Nanobody design against a bacterial DUF732 domain-containing protein

Target, a bacterial DUF732 domain-containing protein: MAFLSLGFAAGDAAAQQRVTVRLQPVVYQGTNSSVISLVQSTNQLLAQCHNTGTMNVRGAQQIVRSAERLAQTLIARGLEDQDMPAVRDSVQYLWLAQYNCP

Starting nanobody, numbered sequentially along the chain: QVQLVESGGGVVQTGDSLMLSCTVSGHISWFAVVGWFRQTPRKQREFVAAIMSTGPGAIYGNSVKGRFTVSRDNAKNMVYLRMNSLKPEDTAVYFCAVGEADFSGPFSSSGYDYWGQGTQVTVSS

Folding the sequences together gives this model.
Amino acid sequence: MAFLSLGFAAGDAAAQQRVTVRLQPVVYQGTNSSVISLVQSTNQLLAQCHNTGTMNVRGAQQIVRSAERLAQTLIARGLEDQDMPAVRDSVQYLWLAQYNCP
Amino acid sequence: QVQLVESGGGVVQTGDSLMLSCTVSGHISWFAVVGWFRQTPRKQREFVAAIMSTGPGAIYGNSVKGRFTVSRDNAKNMVYLRMNSLKPEDTAVYFCAVGEADFSGPFSSSGYDYWGQGTQVTVSS
């Protein structure tokens, strides 16, 4: 039986088995410079996770804060259909990376 | 300010399916995480599954992967846990909880700020 084994924090049920989640870089083909910067920063952290097995937690938290501000701006301007998928994917891919980079 | 209410628990037989619901009320962030945990009287709370408020990604605990599915309906402010192929060891009080995507570990109960009161699931042999 395959188990999802992520780095459970001390005090929770013991981790069973590490399971690597397939991760892809975030893809963004648009021209919004704030989204480009967010995606580049995200992909640097995802590459670090892939290469080292560790997560830059402070960097990931900063990306989430930036993504929240950017999402609000995109919604306010009615631009969410164009750029929001990349913003969402940036946060989502980092959140899922915790399977690989406890 | 944030309240969670679980429903859908009950008594079922081994092999049955059951769907739990979690109603989330109050203000939560766009990137909040809703998690399901379960607890028996003799053990610490065990992580079951979690889903972010936005995006399709879900994560599962080892003992339930392949049998349980977490999903959400943001228009109704609902998160669901569909439990298939239930076993006696799935008997527990199931809690939903919400926290921020703060990368302190979605599997730890300490990552969640608000908790429901729980719903009992009992799986008979």

All structures and effects on binding described here are computed predictions, not measurements.

Candidate 1. F103W appears to impair predicted binding to the target. In the starting design, F103 of the binder's CDR3 rests against target A60, V64, L94, W95 and Q98, a largely hydrophobic patch. With tryptophan, the complex cannot be modelled with confidence, so there are no new contacts to compare. The larger ring may simply not fit, and the starting design remains the running best.

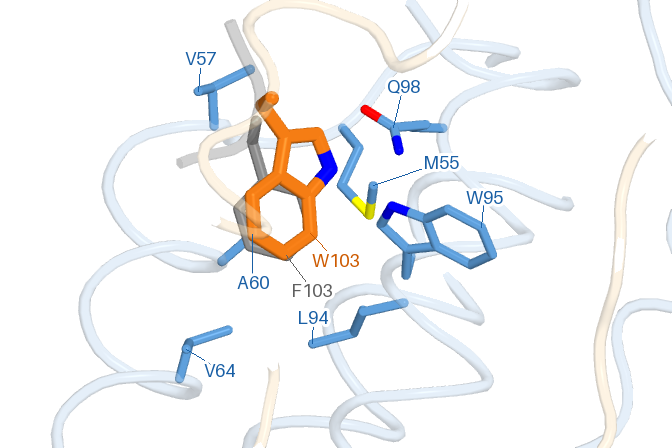
F103W beside target V64, L94, W95 and Q98, with the old side chain in gray, the new one in orange and target residues in blue. The close-ups each come from a single predicted structure, whose polar contacts are dashed; the discussion ignores those that don't recur across predictions.

Candidate 2. Here W30F, in CDR1, raises predicted binding. The tryptophan lies against target A71, M84 and R88, whereas phenylalanine keeps A71 and M84 and trades R88 for I75. The binder repositions, with its F31 picking up target R88 and its F107 leaving target Y99. A smaller, wholly nonpolar ring probably suits this hydrophobic spot better. W30F is carried forward.

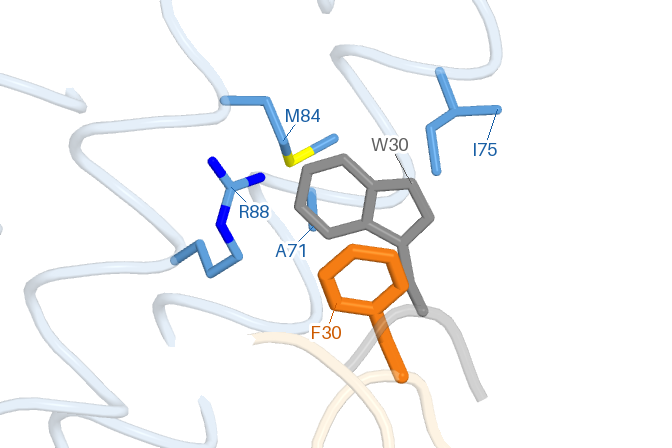
W30F with target A71, I75, M84 and R88.

Candidate 3. S29N and G55F are evaluated together, and the result is a looser predicted binder than the running best. In CDR1, asparagine makes fuller contact with target E68 than serine does. In CDR2, phenylalanine presses against target R88 and Q92, which glycine only grazes. As the pose moves, binder P106 and F107 gain target W95 and Y99, but binder M52 and T54 lose Q92 and R88. The new ring may be displacing its neighbours, although the two changes cannot be judged separately. Neither is kept.

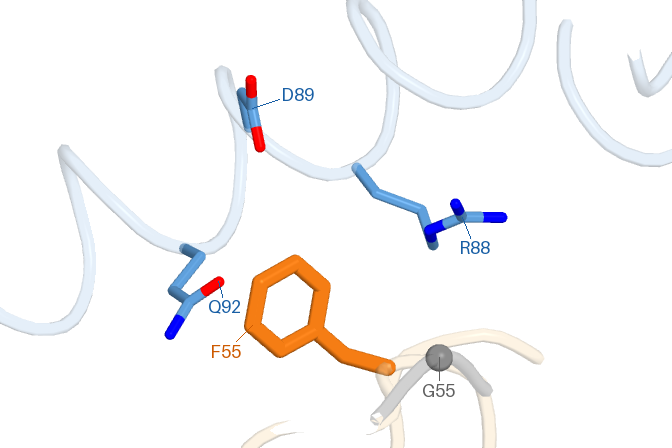
G55F with target R88, D89 and Q92, the old binder overlaid on the new pose.

Candidate 4. A58L appears to weaken modelled binding. This CDR2 alanine only brushes target W95, L96 and Y99, and leucine is just as marginal, skimming G7, W95 and L96. The larger side chain finds no pocket to fill, while the pose shifts and brings binder P106 against target W95. These contacts do not explain the decline. Alanine stays.

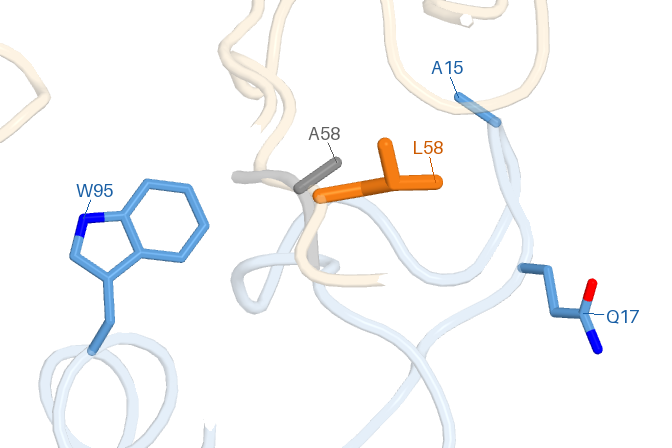
A58L with target A15, Q17 and W95.

Candidate 5. Here F103I sharply lowers predicted binding. Isoleucine retains the phenylalanine's contacts with target A60, Q61, V64, L94 and Q98 but loses W95. The binder shifts, and although its P106 and F107 gain target W95 and Y99, backbone hydrogen bonds break between binder Y60 and target Y99 and between binder D102 and target Q61. Taken with candidate 1, this suggests that the site needs the size and flat shape of a phenyl ring, beyond hydrophobicity alone. F103 is retained.

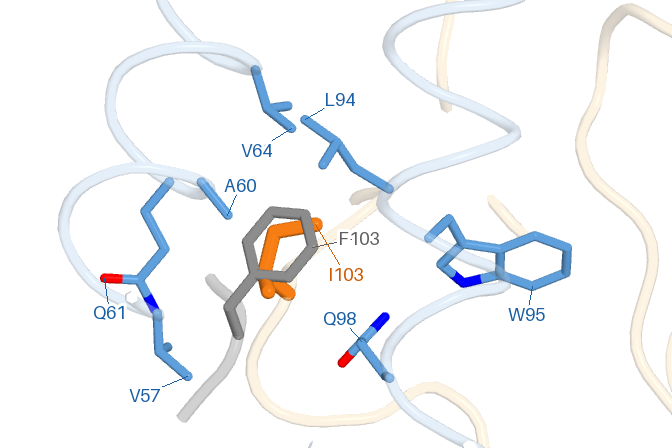
F103I with target V57, A60, Q61, V64, L94, W95 and Q98.

Candidate 6. The change under evaluation is G57D, and the resulting binder is predicted to be tighter than the running best. This CDR2 glycine has only glancing contact with target Q92, W95 and L96, while aspartate settles against L96. Binder F107 regains target Y99, and binder M52 lets go of target Q92. No salt bridge appears, so the benefit may come from the added contact or from a less flexible loop. G57D joins the running best.

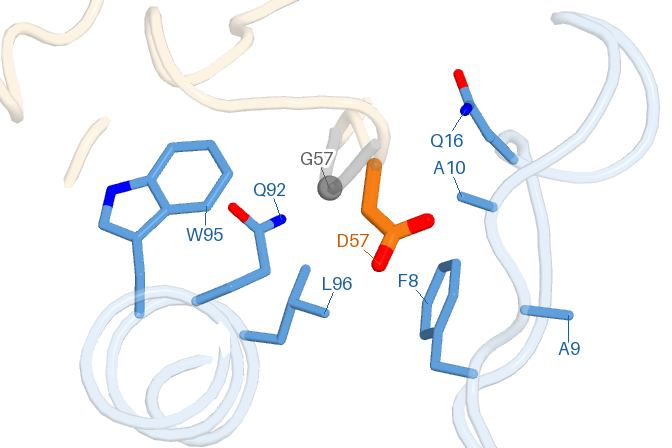
G57D with target Q92, W95 and L96 and nearby F8, A9, A10 and Q16.

Candidate 7. G55D appears to impair predicted binding severely. Aspartate makes fuller contact with target Q92 than glycine does, but binder D57 loses its contact with target L96. A negative charge may be unwelcome near target D89 and binder D57. As with the phenylalanine in candidate 3, the loop may also need the backbone freedom or small size of glycine. The change is dropped.

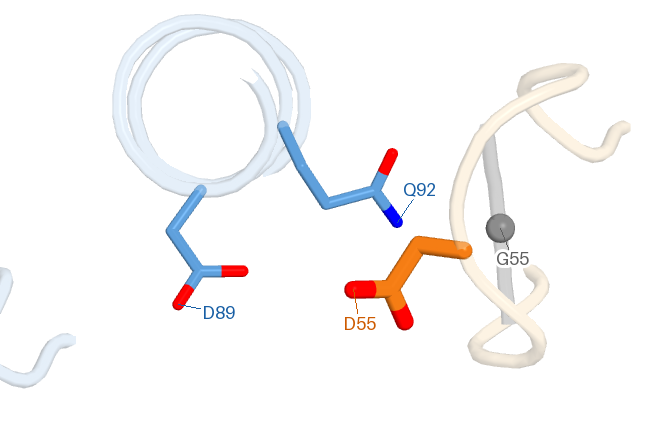
G55D with target D89 and Q92, the old binder superimposed on the new pose.

Candidate 8. Here P56T lowers computed binding. Neither proline nor threonine makes a lasting contact with the target from this CDR2 position. The pose nevertheless changes, with binder F107 reaching target Q17 and binder P106 coming away from target Q98. The effect is presumably indirect, since proline restricts the backbone and may hold the loop in a useful shape. P56 stays.

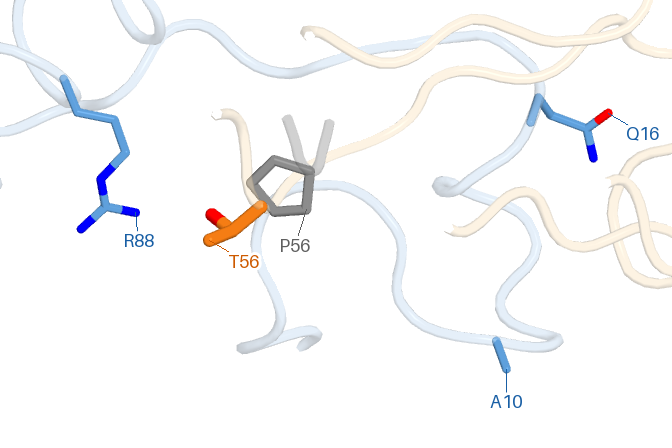
P56T with target A10, Q16 and R88.

Candidate 9. The pair being evaluated is S29T and A101V, and it gives a tighter predicted binder than the running best. Threonine sits against target E68, which serine hardly reaches. In CDR3, alanine only skims target V64 and W95, whereas valine engages both along with V91, plausibly filling a hydrophobic gap. In the adjusted pose, binder F31, M52 and F103 gain target V87, Q92 and V57 respectively, while binder D102 loses its backbone hydrogen bond to target Q61. This candidate cannot apportion the gain, and both changes are carried forward.

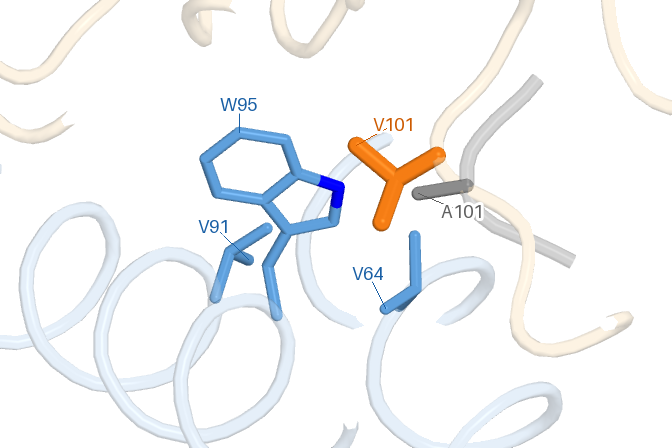
A101V with target V64, V91 and W95.

Candidate 10. M52L and F107E together appear to improve predicted binding. Leucine in CDR2 meets the same target residues as methionine, V91, Q92 and W95, and glutamate in CDR3 lies against target Y99 as phenylalanine does. The differences arise elsewhere as the binder moves. Its P56 gains target Q92, its I59 gains L96 and its D102 recovers the backbone hydrogen bond to Q61, while its V101 and F103 lose V91 and V57. The less flexible leucine may seat CDR2 better, but neither change is tested alone. Both enter the running best.

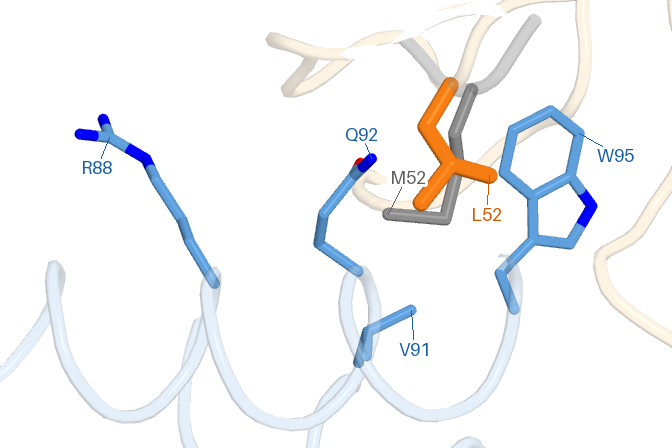
M52L with target R88, V91, Q92 and W95.

Candidate 11. Here A50S keeps predicted binding about steady. Alanine and serine both rest against target W95 from this CDR2 position, and no other contact changes. The added hydroxyl seems to be accommodated without contributing anything useful. The running best keeps alanine.

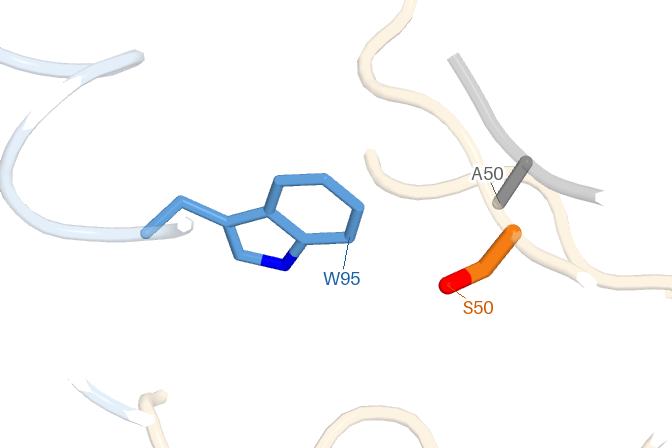
A50S with target W95.

Candidate 12. L52V and G55N are evaluated together, and the resulting binder is predicted to be far looser than the running best. Leucine spans target V91, Q92 and W95, but the shorter valine reaches only W95. Asparagine, like glycine, merely grazes target Q92. The pose shifts, bringing binder V101 onto target V91 and taking binder P56 off Q92. Lost reach at position 52 is a plausible cause, though the asparagine may contribute too. Both changes are discarded.

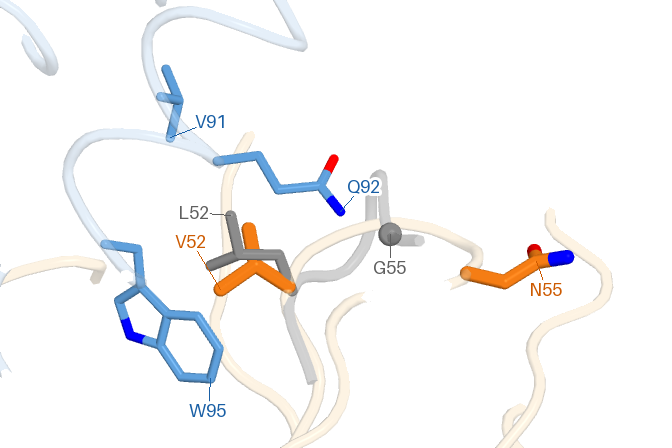
L52V and G55N with target V91, Q92 and W95.

Candidate 13. G105F appears to have little effect on predicted binding. This CDR3 glycine forms a backbone hydrogen bond to target Q98. Phenylalanine gives up that bond and instead lays its ring against target Q98 and P102. The new surface contact may roughly offset the lost polar one, and glycine is retained.

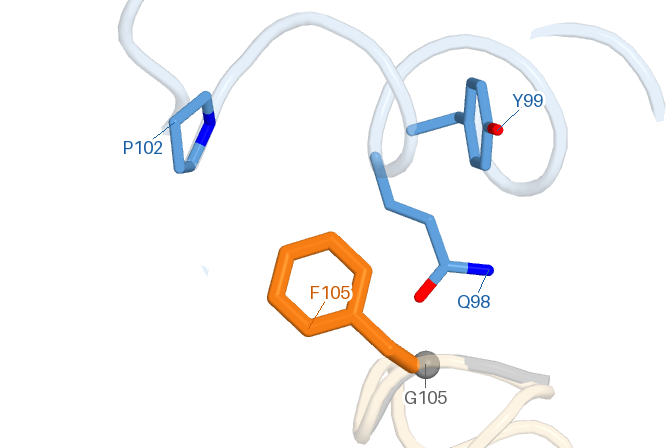
G105F with target Q98, Y99 and P102.

Candidate 14. Here G55N on its own lowers predicted binding. Asparagine contacts target R88 and Q92 more fully than glycine, but the binder moves and its P56 again loses Q92. The decline is smaller than in candidate 12, which suggests that L52V adds a cost there. Aromatic, acidic and neutral polar replacements at position 55 all occur in poorer candidates, consistent with a loop that needs glycine. G55 stays.

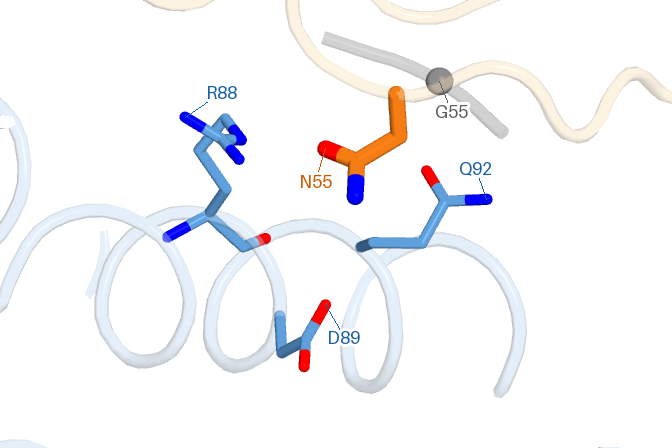
G55N with target R88, D89 and Q92.

Candidate 15. It is T29H that is being evaluated, and the resulting binder is predicted to be about as tight as the running best. Histidine lies against target E68 just as threonine does, and although the pose shifts, no contact is gained or lost. The position seems to have room for a larger polar side chain without rewarding it. Threonine remains.

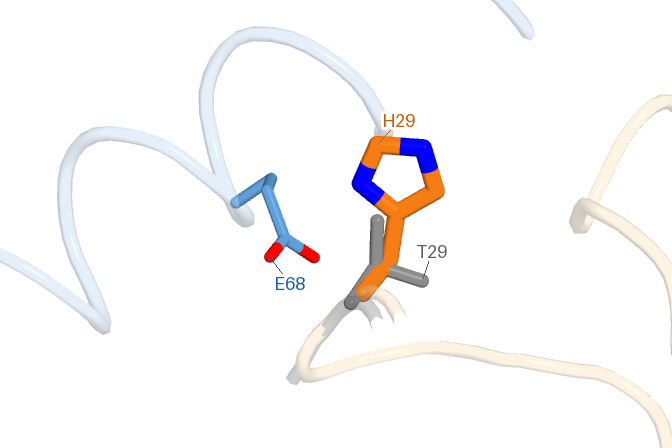
T29H with target E68.

Candidate 16. T29S appears to leave predicted binding essentially unchanged. Restoring the original serine reduces the contact with target E68 to a light touch, so that contact seems to matter little. This points to A101V as the likelier source of the gain in candidate 9, although the binder has since changed at other positions. The running best keeps T29.

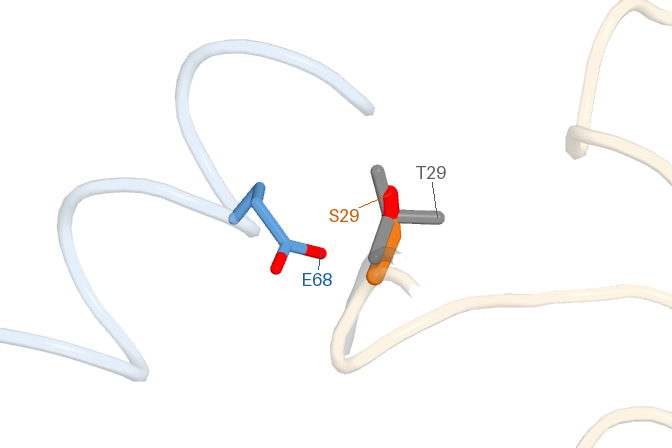
T29S with target E68, the old binder overlaid on the new pose.

Candidate 17. Here F31Q and G105R together lower predicted binding greatly. In CDR1, F31 lies among target A67, E68, V87, R88 and V91 and makes a backbone hydrogen bond to E68, and of these contacts glutamine keeps only V91. Arginine at 105 loses the backbone bond to target Q98 and finds no stable replacement. As the pose shifts, binder F30 loses target I75 and its own bond to E68, and binder P56 leaves target Q92. Removing a well-embedded aromatic ring is probably costly, but the arginine's share is unknown. Neither change is kept.

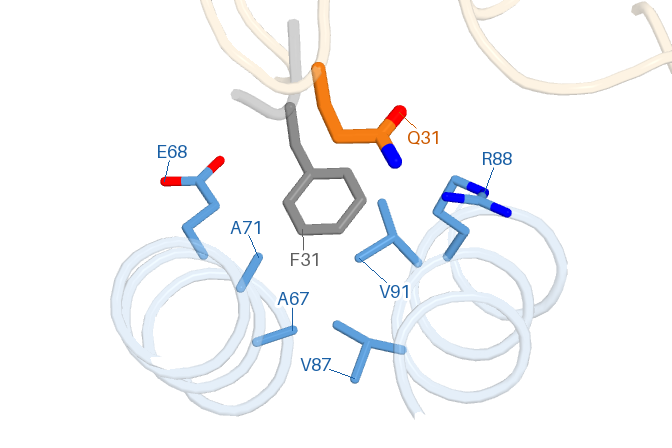
F31Q with target A67, E68, A71, V87, R88 and V91.

Candidate 18. The changes being evaluated are F30P and G105Q, and the result is a much looser predicted binder than the running best. Proline touches target A71 and Q72 but loses the phenylalanine's contacts with I75 and M84. It also lacks a backbone NH, which may explain the loss of the hydrogen bond to target E68. Glutamine at 105 gives up the bond to target Q98 and makes no lasting contact. In the shifted pose, binder T29 leaves target E68, binder F31 loses its bond to E68 and binder P56 leaves Q92. Binder F31 gains target A71 and binder F103 gains a backbone bond to Q61, apparently without compensating. The damage cannot be assigned to either change alone, and both are dropped.

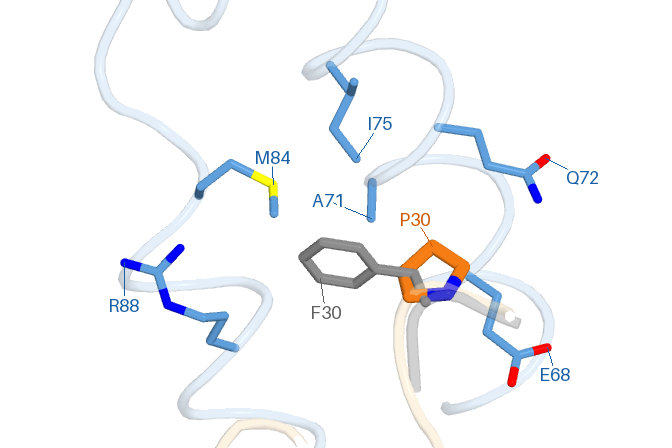
F30P with target E68, A71, Q72, I75, M84 and R88.

The best design overall is candidate 10, which carries S29T, W30F, M52L, G57D, A101V and F107E. Its interface is modelled with confidence, and it is predicted to bind far better than the starting design.

Final nanobody: QVQLVESGGGVVQTGDSLMLSCTVSGHITFFAVVGWFRQTPRKQREFVAAILSTGPDAIYGNSVKGRFTVSRDNAKNMVYLRMNSLKPEDTAVYFCAVGEVDFSGPESSSGYDYWGQGTQVTVSS

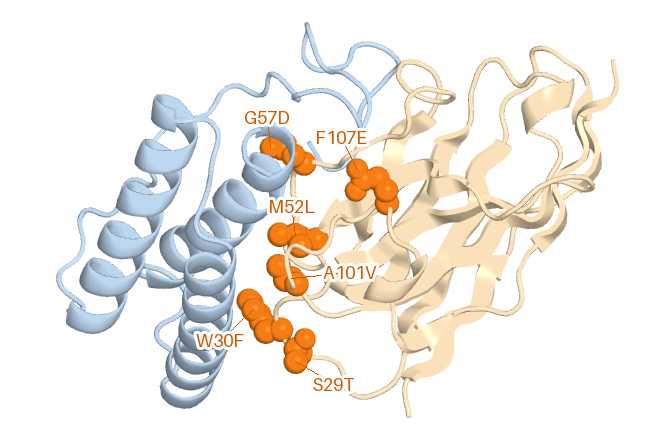
The final complex, with the target in pale blue, the binder in pale orange and the side chains that differ from the start as orange spheres.

The predictions favor a binder that covers this target's helical face with well-fitted hydrophobic side chains. In CDR1, that means phenylalanine at 30 against target A71, I75 and M84, and phenylalanine at 31 against target A67, V87, R88 and V91, with both backbones bonding to target E68. In CDR3, it means phenylalanine at 103 against target A60, V64, L94 and Q98, supported by valine at 101. Binder V33, A50, L52, I59 and P106 surround target W95, and position 52 seems to need enough length to reach V91 and Q92 as well.

In CDR2, the predictions favor glycine at 55, proline at 56 and aspartate at 57, which in the final model contacts target L96 and forms a backbone hydrogen bond to Q92. There is more latitude at binder position 29, which takes serine, threonine or histidine, at 50, which takes alanine or serine, and at 105, which takes glycine or phenylalanine. Position 107 meets target Y99 as either phenylalanine or glutamate.

The changes to avoid, on these predictions, are tryptophan or isoleucine at 103, a side chain at 55, threonine at 56 and leucine at 58. Proline at 30, glutamine at 31, valine at 52 and long polar residues at 105 are also suspect, though each is seen only alongside another change. Extra contact at one position is not enough by itself, and is often accompanied by lost contacts at neighbouring ones.